Designing a minibinder for a YbgC/FadM family thioesterase

The target is a YbgC/FadM family acyl-CoA thioesterase from Burkholderiales. Its site consists of a β-strand with backbone available for pairing, the adjoining face of the sheet, and nearby loops.

Target sequence: MQNSALSNINVSSTPGHFSIVLRVYNQDIDAGRMVYVGNYMNFMERARTEWFHHLGLNQRFVERHYRAFFVARDLHLDCFSPAYLDDVLKVSIRVKSLGRTKMVWAHTIERDGILASADLTAVWVDLKSLKPVAMPPEVREKFQAEFERRVLPEAALQATV

Starting minibinder, 88 residues: SIIIRAPIYYEPGGEPRVAPSAITLEAARRALDAFGVEPTPEEIEEIREIIRRIREAAARGDEEAPAEIRRLIREFMRLLGRIVRAHQ

Predicted complex (target, then binder):
């Protein structure tokens, strides 16, 4: 149970997945009184931001320290069902694949079923040139560790550094 | 590039509309794959059955079809959630 002091944000409790829990507020709904495509992308972005903070890779830090950052190159979003005011949603992210300059992150949004899923191809780019460059080893290692936690049984993991 | 598939979309000033062609076995497989789930043949048949019912309602195009399609889409998303839980 991580960070129980954050009332509307619940960091990951499942190996290999990072999750937040959020409530649909009045500001999240449009004229049709529902949350759908554009809002789902916003919720997924919020979850990514919390994930980066959790990893110590928040945007301001990586831009300053590495002079580089992740850019979304490709997005495939499947929306199945809308959400409504006061719904409580679980937004989850995992590393689906990990390369030298690119990753694919799988997102899901759940209520009583799967409301949406998205695959986002993220590319590590130089801040000045905006061209793809290799992730620093320590950055890549953080995502590698998340990827490996997903594929190993939790009981087999050791809390030894 | 950006690919967005949505079976319900919104027109300004109107009710949500349905685009049932966005509900496919491929979309279901992508959603389940996000959880690392490979559906069983029986689960695939459950998914196909809901999709078939959606397609039949769309083909009829009668007054009740939009409401029926929305109900079936909810059933679809709940089925996917049940499949994920069954594999955990």
């Amino acid at each position: 149970m991580q960070n129980s002091a954050l009332s509307n944000i619940n960091v990951s409790s499942t190996p290999g997945h990072f999750s937040i829990v959020l409530r649909v507020y009045n500001q999240d709904i449009d004229a049709g009184r529902m949350v759908y495509v554009g809002n789902y992308m916003n919720f997924m972005e919020r979850a990514r931001t919390e994930w980066f903070h959790h990893l110590g890779l928040n945007q301001r830090f990586v831009e300053r320290h590495y002079r580089a950052f992740f850019v979304a190159r490709d997005l495939h979003l499947d929306c199945f069902s809308p959400a409504y005011l006061d719904d409580v949603l679980k937004v989850s992210i995992r590393v689906k694949s990990l390369g030298r300059t690119k990753m694919v992150w799988a997102h899901t949004i759940e209520r009583d079923g799967i409301l949406a899923s998205a695959d986002l191809t993220a590319v590590w780019v130089d801040l000045k040139s905006l061209k793809p460059v290799a992730m620093p080893p320590e950055v890549r290692e953080k995502f590698q560790a998340e990827f490996e936690r997903r594929v190993l049984p939790e009981a087999a993991l050791q809390a030894t550094v | 590039s950006i690919i967005i598939r949505a079976p319900i979309y919104y027109e300004p000033g109107g009710e949500p509309r349905v685009a049932p062609s966005a509900i496919t076995l491929e979309a279901a497989r992508r959603a389940l794959d996000a959880f690392g789930v490979e559906p069983t043949p029986e689960e695939i048949e459950e998914i196909r059955e809901i999709i078939r019912r959606i397609r039949e309602a769309a083909a009829r195009g009668d007054e009740e079809a939009p409401a029926e399609i929305r109900r079936l889409i909810r059933e679809f998303m709940r089925l996917l959630g049940r499949i994920v839980r069954a594999h955990q």

All structures and binding outcomes here come from computation, and none has been measured.

The binder's first strand pairs with target Arg73 through Cys79, while its first and third helices lie against target Phe80 and Ile114. Each round edits the best binder so far, called the parent sequence.

Round 1. What do I3V, A27K and G81N do?

Prediction: The effect is strongly negative. In the parent, binder Ile3 rests on target His76 and binder Ala27 on target Phe80, while binder Gly81 grazes target Gly113 and Ile114. The variant cannot be placed reliably. Larger side chains at 27 and 81 may crowd the interface, but no edit is isolated. The parent stays.

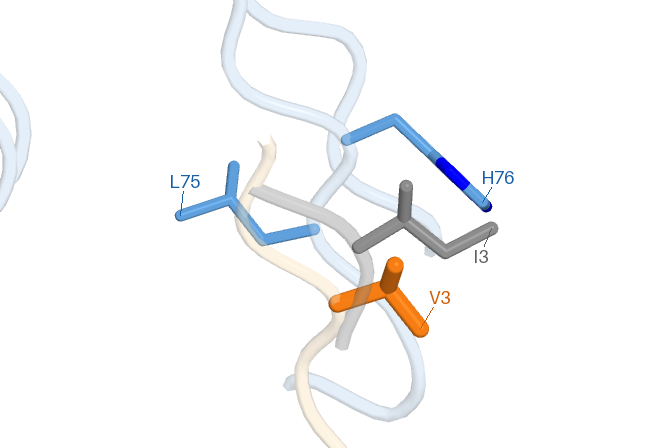
I3V is shown with the old side chain in gray, the new one in orange, and target Leu75 and His76 in blue. In every panel, a dashed line is a polar contact in that particular model; the description keeps to bonds found in a majority of the models.

Round 2. How do I4F, D33E and F35K fare?

Prediction: They have a large negative effect and are dropped. Binder Ile4 normally touches target Val37 and Leu77, binder Asp33 forms a salt bridge with target Lys96, and binder Phe35 covers target Thr108, Glu110 and Ile114. No dependable complex emerges, perhaps partly because lysine cannot replace the ring's packing.

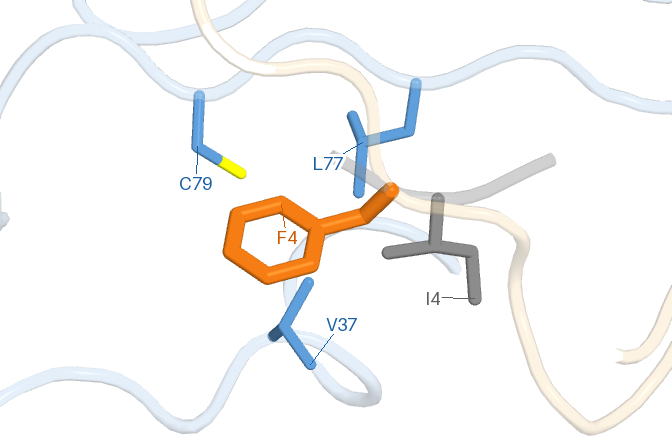
I4F is shown beside target Val37, Leu77 and Cys79.

Round 3. What follows from D33E, F35Q and V84I?

Prediction: The result is sharply negative, so the parent is kept. Binder Asp33 and Phe35 change again, along with Val84, which only brushes target Ile114. The binding arrangement becomes uncertain. The overlap with round 2 casts suspicion on positions 33 and 35 without separating them.

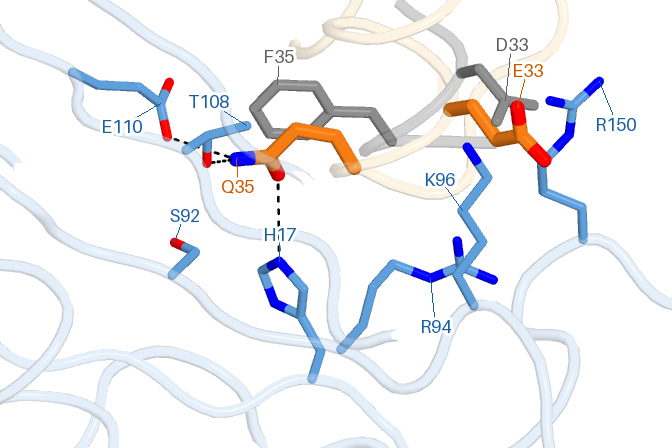
F35Q and D33E appear with target Arg94, Lys96, Thr108 and Glu110.

Round 4. What does R5H do alone?

Prediction: Its effect is positive, and His5 enters the parent sequence. Binder Arg5 engages target Leu77 and Cys79 through backbone hydrogen bonds. Histidine keeps these, adds a hydrogen bond to target His76, and lies against target His76 and Asp78. A compact polar ring seems to suit this polar face of the strand, outweighing the lost contact between binder Met77 and target Ser81.

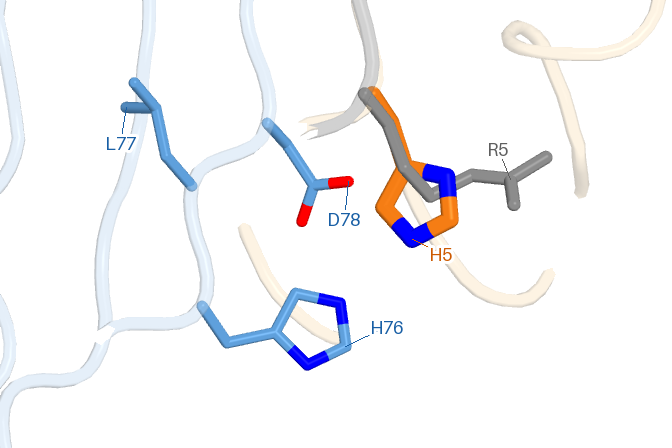
R5H is drawn with target His76, Leu77 and Asp78.

Round 5. What happens with S1H, G36F and R78K?

Prediction: The combination has a negative effect and is set aside. Binder His1 keeps the strand pairing but loses serine's hydrogen bonds to target Asp74. Binder Phe36 gains packing against target Gly16, Arg94 and Arg150, and binder Lys78 preserves the salt bridge to target Asp112. The loss at position 1, along with binder Ile8 letting go of target Tyr36, may outweigh the added packing.

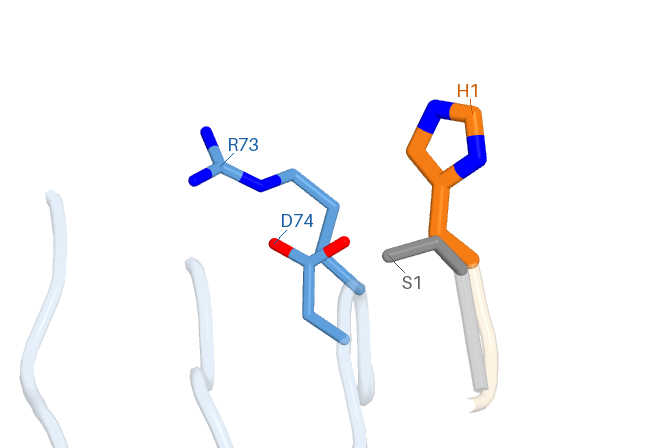
S1H appears beside target Arg73 and Asp74.

Round 6. How do H5P, F35Y and M77H compare with the parent?

Prediction: Their effect is strongly negative, and none is kept. The parent's His5 pairs with the target strand, and its Met77 lies along target Asp112 through Leu115. The variant has no trustworthy placement. Proline lacks the backbone NH used in strand pairing, a plausible cause, though the other edits may contribute.

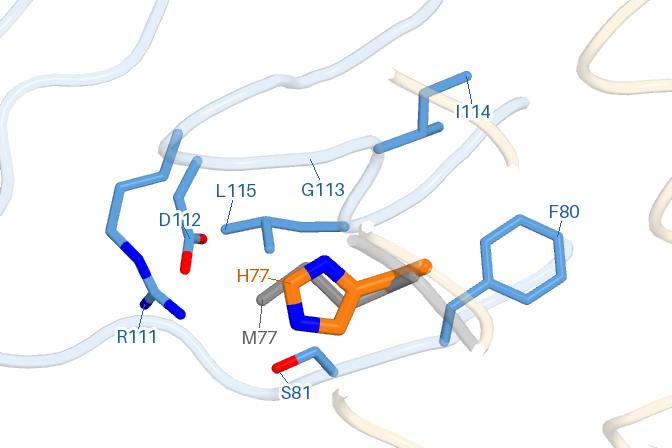
M77H is shown with target Phe80, Ser81 and Arg111 through Leu115.

Round 7. What does I73F do?

Prediction: The effect is negative, so Ile73 remains. Binder Ile73 hardly reaches target Phe80, whereas phenylalanine packs against it. However, binder Ile23 loses that same ring, binder Ile8 loses packing on target Tyr36, and binder Ser1 loses a backbone hydrogen bond to target Asp74. The larger residue may gain its contact at the expense of others.

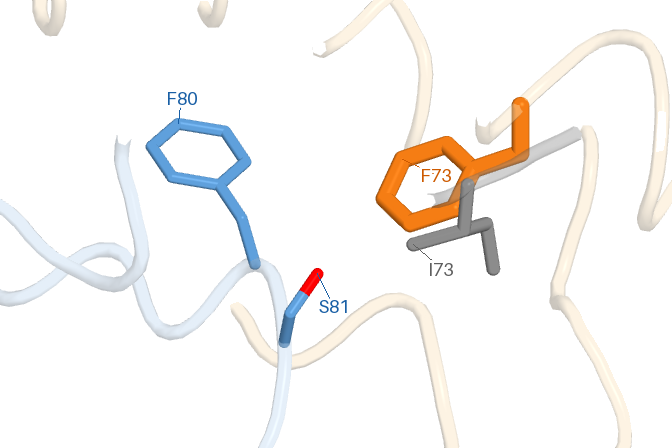
I73F is drawn beside target Phe80 and Ser81.

Round 8. What comes of D33Q, F35L and F76H?

Prediction: A large negative effect leaves the parent in place. Its Asp33 forms salt bridges with target Arg94 and Lys96, and its Phe76 leans on target Phe80. The edits remove that charge, shrink residue 35 and make residue 76 more polar. Any of these could matter, and the new contacts cannot be assigned with confidence.

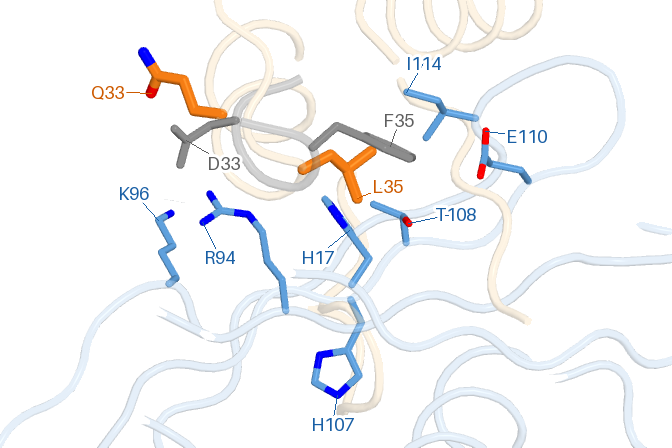
F35L and D33Q are overlaid on the parent's pose near target Arg94, Lys96, Thr108 and Ile114.

Round 9. What about P7Q, R30Q and D33P?

Prediction: These are strongly negative together and are discarded. In the parent, binder Pro7 touches target Phe80, and binder Arg30 rests on target His76 while pairing with target Asp78. No convincing complex forms. Likely liabilities include removing the charges at 30 and 33 and putting proline into a helix.

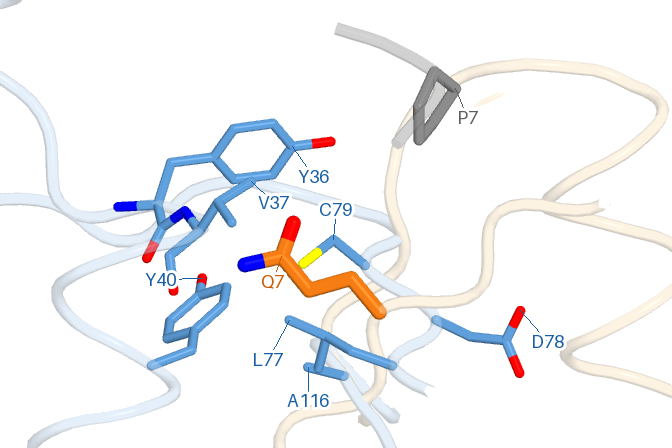
P7Q is overlaid on the parent's pose near target Tyr36, Val37, Asp78 and Cys79.

Round 10. How does I2V fare?

Prediction: The effect is about neutral, and the parent is retained. Either side chain at binder position 2 only skims target Leu75, so trimming one carbon probably matters little. Small gains and losses in packing elsewhere appear to balance.

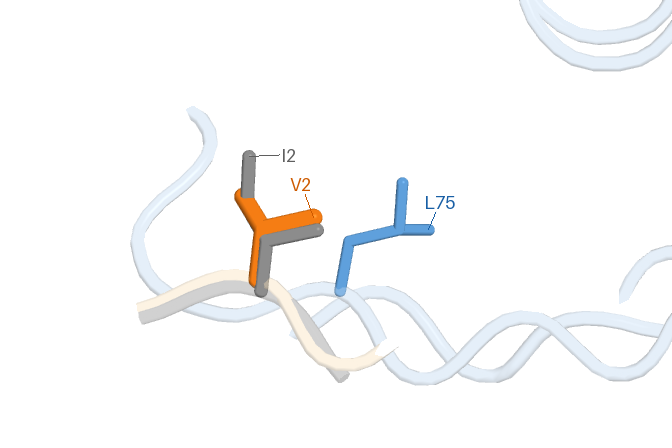
I2V is shown next to target Leu75.

Round 11. What do I2R, I3Y and L80R do?

Prediction: The outcome is heavily negative, and the edits are dropped. The parent's Ile3 sits in the paired strand against target His76, and its Leu80 meets target Phe80 and Ile114. The variant's position on the target is unresolved. Arginine may fit poorly against that hydrophobic pair, but the strand edits could also be responsible.

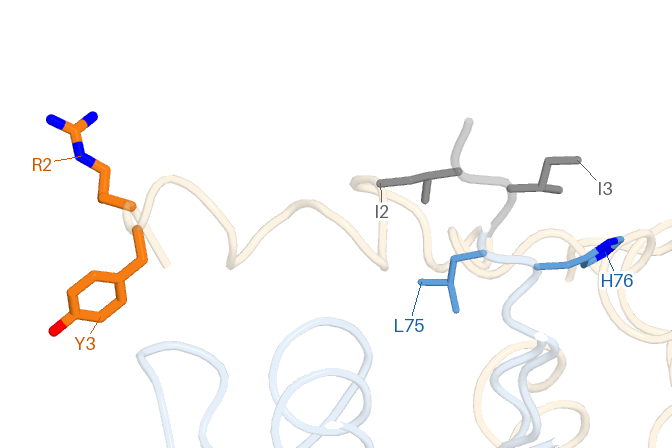
I3Y and I2R are overlaid on the parent's pose beside target Leu75 and His76.

Round 12. What results from I4A, D33A and L80Y?

Prediction: The effect is large and negative, so the parent stands. With no reliable complex, the explanation rests on the old contacts. Alanine at binder position 4 offers less surface to target Val37 and Leu77, and at 33 it cannot form salt bridges with target Arg94 and Lys96. Binder Tyr80 may also be too bulky.

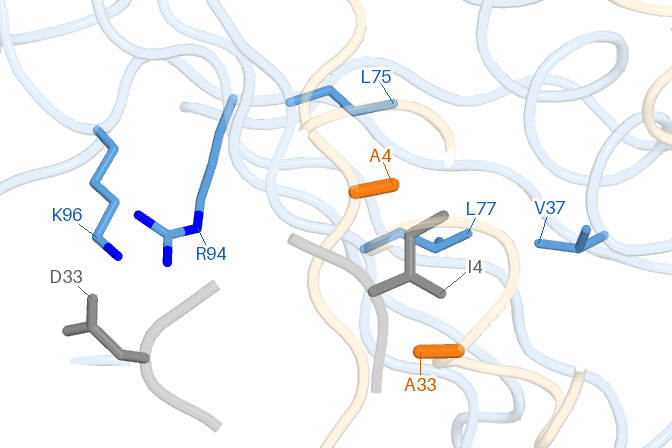
I4A and D33A appear with target Val37, Leu77, Arg94 and Lys96.

Round 13. How do I3R, Y10I and D33N turn out?

Prediction: They are strongly negative and are not carried forward. Binder Arg3 keeps the strand pairing but trades packing on target His76 for a salt bridge with target Asp74. Binder Ile10 loses tyrosine's contacts with target Gly32 and Met34. Binder Asn33 retains a backbone hydrogen bond to target Arg94 but loses aspartate's salt bridges. The new charge pair apparently cannot make up for these losses.

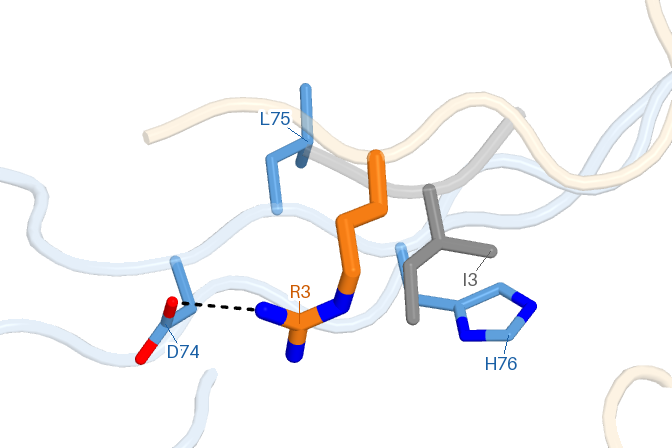
I3R is drawn with target Asp74, Leu75 and His76.

Round 14. What is the effect of S1M, H5R and I8F?

Prediction: It is sharply negative, and the parent stays. Binder Met1 loses the hydrogen bonds to target Asp74, and binder Arg5 gives up histidine's contacts with target His76. Binder Phe8 leaves target Tyr36 for a patch including target Met34, Val37 and Pro82. Round 4 suggests that restoring arginine explains some of the decline.

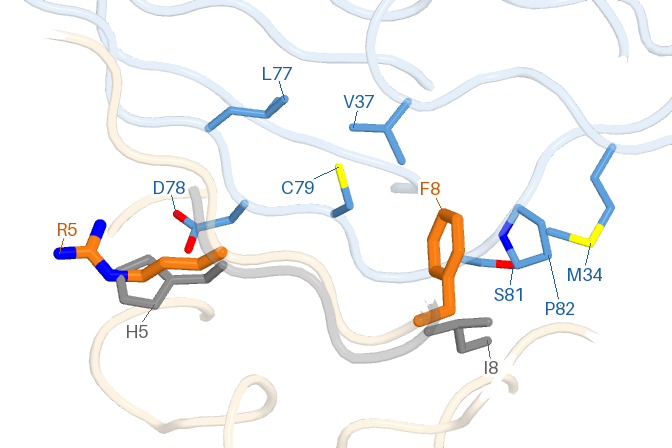
I8F and H5R appear with target Met34, Val37, Asp78, Cys79 and Pro82.

Round 15. What happens with I2V, R55E and M77S?

Prediction: The effect is positive, and all three join the parent sequence. Binder Ser77 gives up methionine's packing but keeps the backbone pairing with target Ile114 and adds a side-chain hydrogen bond to that residue's backbone. Binder Ile73 now rests on target Phe80. Binder Val2 still only skims target Leu75, and position 55 has no lasting target contact before or after. Serine's short reach to the backbone is thus a plausible explanation, though untested alone.

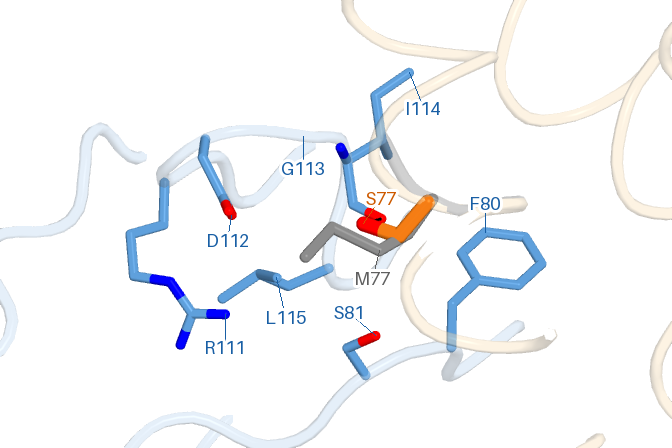
M77S is shown with target Phe80, Ser81 and Arg111 through Leu115.

Round 16. What does I8V do?

Prediction: This edit has a negative effect, so Ile8 is kept. In the current parent, binder Ile8 reaches from its loop to target Tyr36 and Pro82. Valine makes no sustained contact, suggesting that it is too short to span the gap.

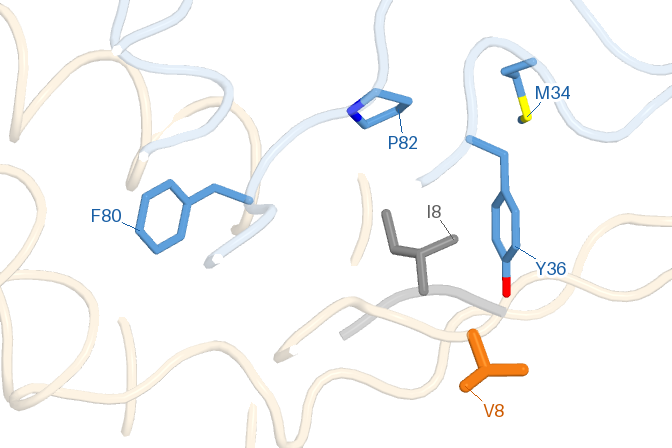
I8V is drawn with target Met34, Tyr36, Phe80 and Pro82.

Round 17. How does H5F fare?

Prediction: The effect is strongly negative, and His5 stays. Binder His5 now hydrogen-bonds to target His76 and Asp78, whereas the phenylalanine variant cannot be placed with confidence. Phenylalanine offers a ring without polar atoms, so histidine's advantage probably depends on its hydrogen bonding or smaller size.

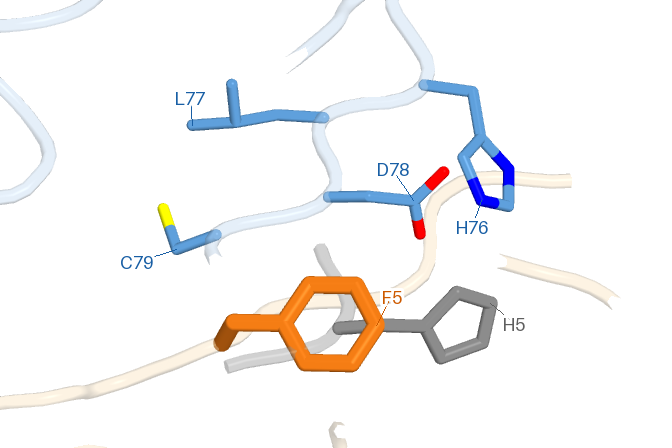
H5F appears beside target His76 through Cys79.

Round 18. What follows from A6T, A19D and I73F?

Prediction: Together their effect is positive, and all are kept. Binder Thr6 touches target Cys79 as alanine does, and position 19 has no lasting target contact in either form. Binder Phe73 only grazes target Phe80 and Ser81, replacing isoleucine's firmer contact with the ring, and some packing is lost elsewhere. The contacts do not explain the gain. Since I73F alone is negative in round 7, its companions or the changed parent may matter.

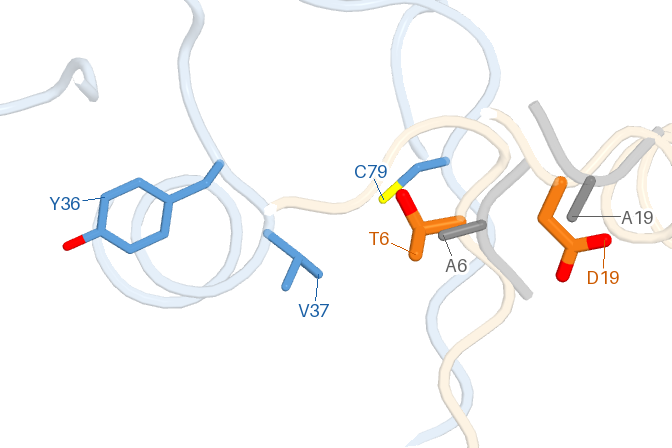
A6T and A19D are shown with target Tyr36, Val37 and Cys79.

The best design overall comes from round 18 and is predicted to be far better than the start, with a confidently modelled interface. It carries I2V, R5H, A6T, A19D, R55E, I73F and M77S.

Final sequence: SVIIHTPIYYEPGGEPRVDPSAITLEAARRALDAFGVEPTPEEIEEIREIIRRIEEAAARGDEEAPAEIRRLFREFSRLLGRIVRAHQ

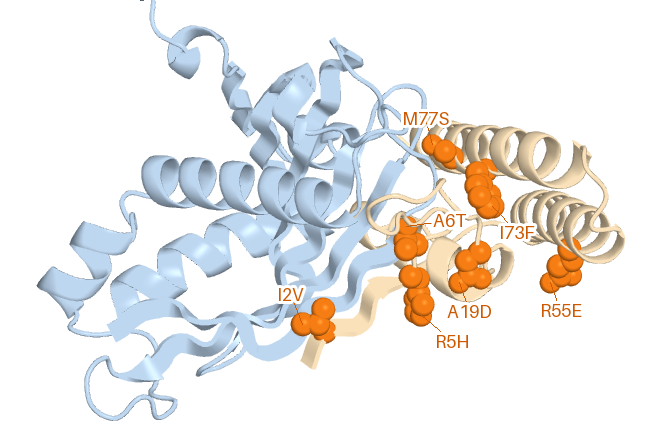
The final complex shows the target in pale blue and the binder in pale orange, with side chains that differ from the start as orange spheres.

The predictions favor a binder whose positions 1, 3 and 5 pair their backbones with the target strand. The clearest side-chain preferences, supported by single edits, are histidine at binder position 5, hydrogen-bonding to target His76 and Asp78, and a hydrophobic residue with isoleucine's reach at position 8, near target Pro82.

Grouped edits give weaker support for small hydroxyl side chains at binder positions 1 and 77, which bond to target Asp74 and the backbone of target Ile114, respectively. They also favor keeping binder Ile3 and Ile4 along the strand, and binder Ala27, Phe35, Phe76 and Leu80 as a nonpolar surface around target Phe80 and Ile114. The favored charge pairs join binder Arg30 to target Asp78 and binder Asp33 to target Lys96, with binder Arg78 retained opposite target Asp112.

The predictions argue against phenylalanine at binder position 5 and valine at 8. More tentatively, they discourage proline in the paired strand or first helix, charges in the nonpolar surface, and even conservative replacements of binder Asp33 or Phe35.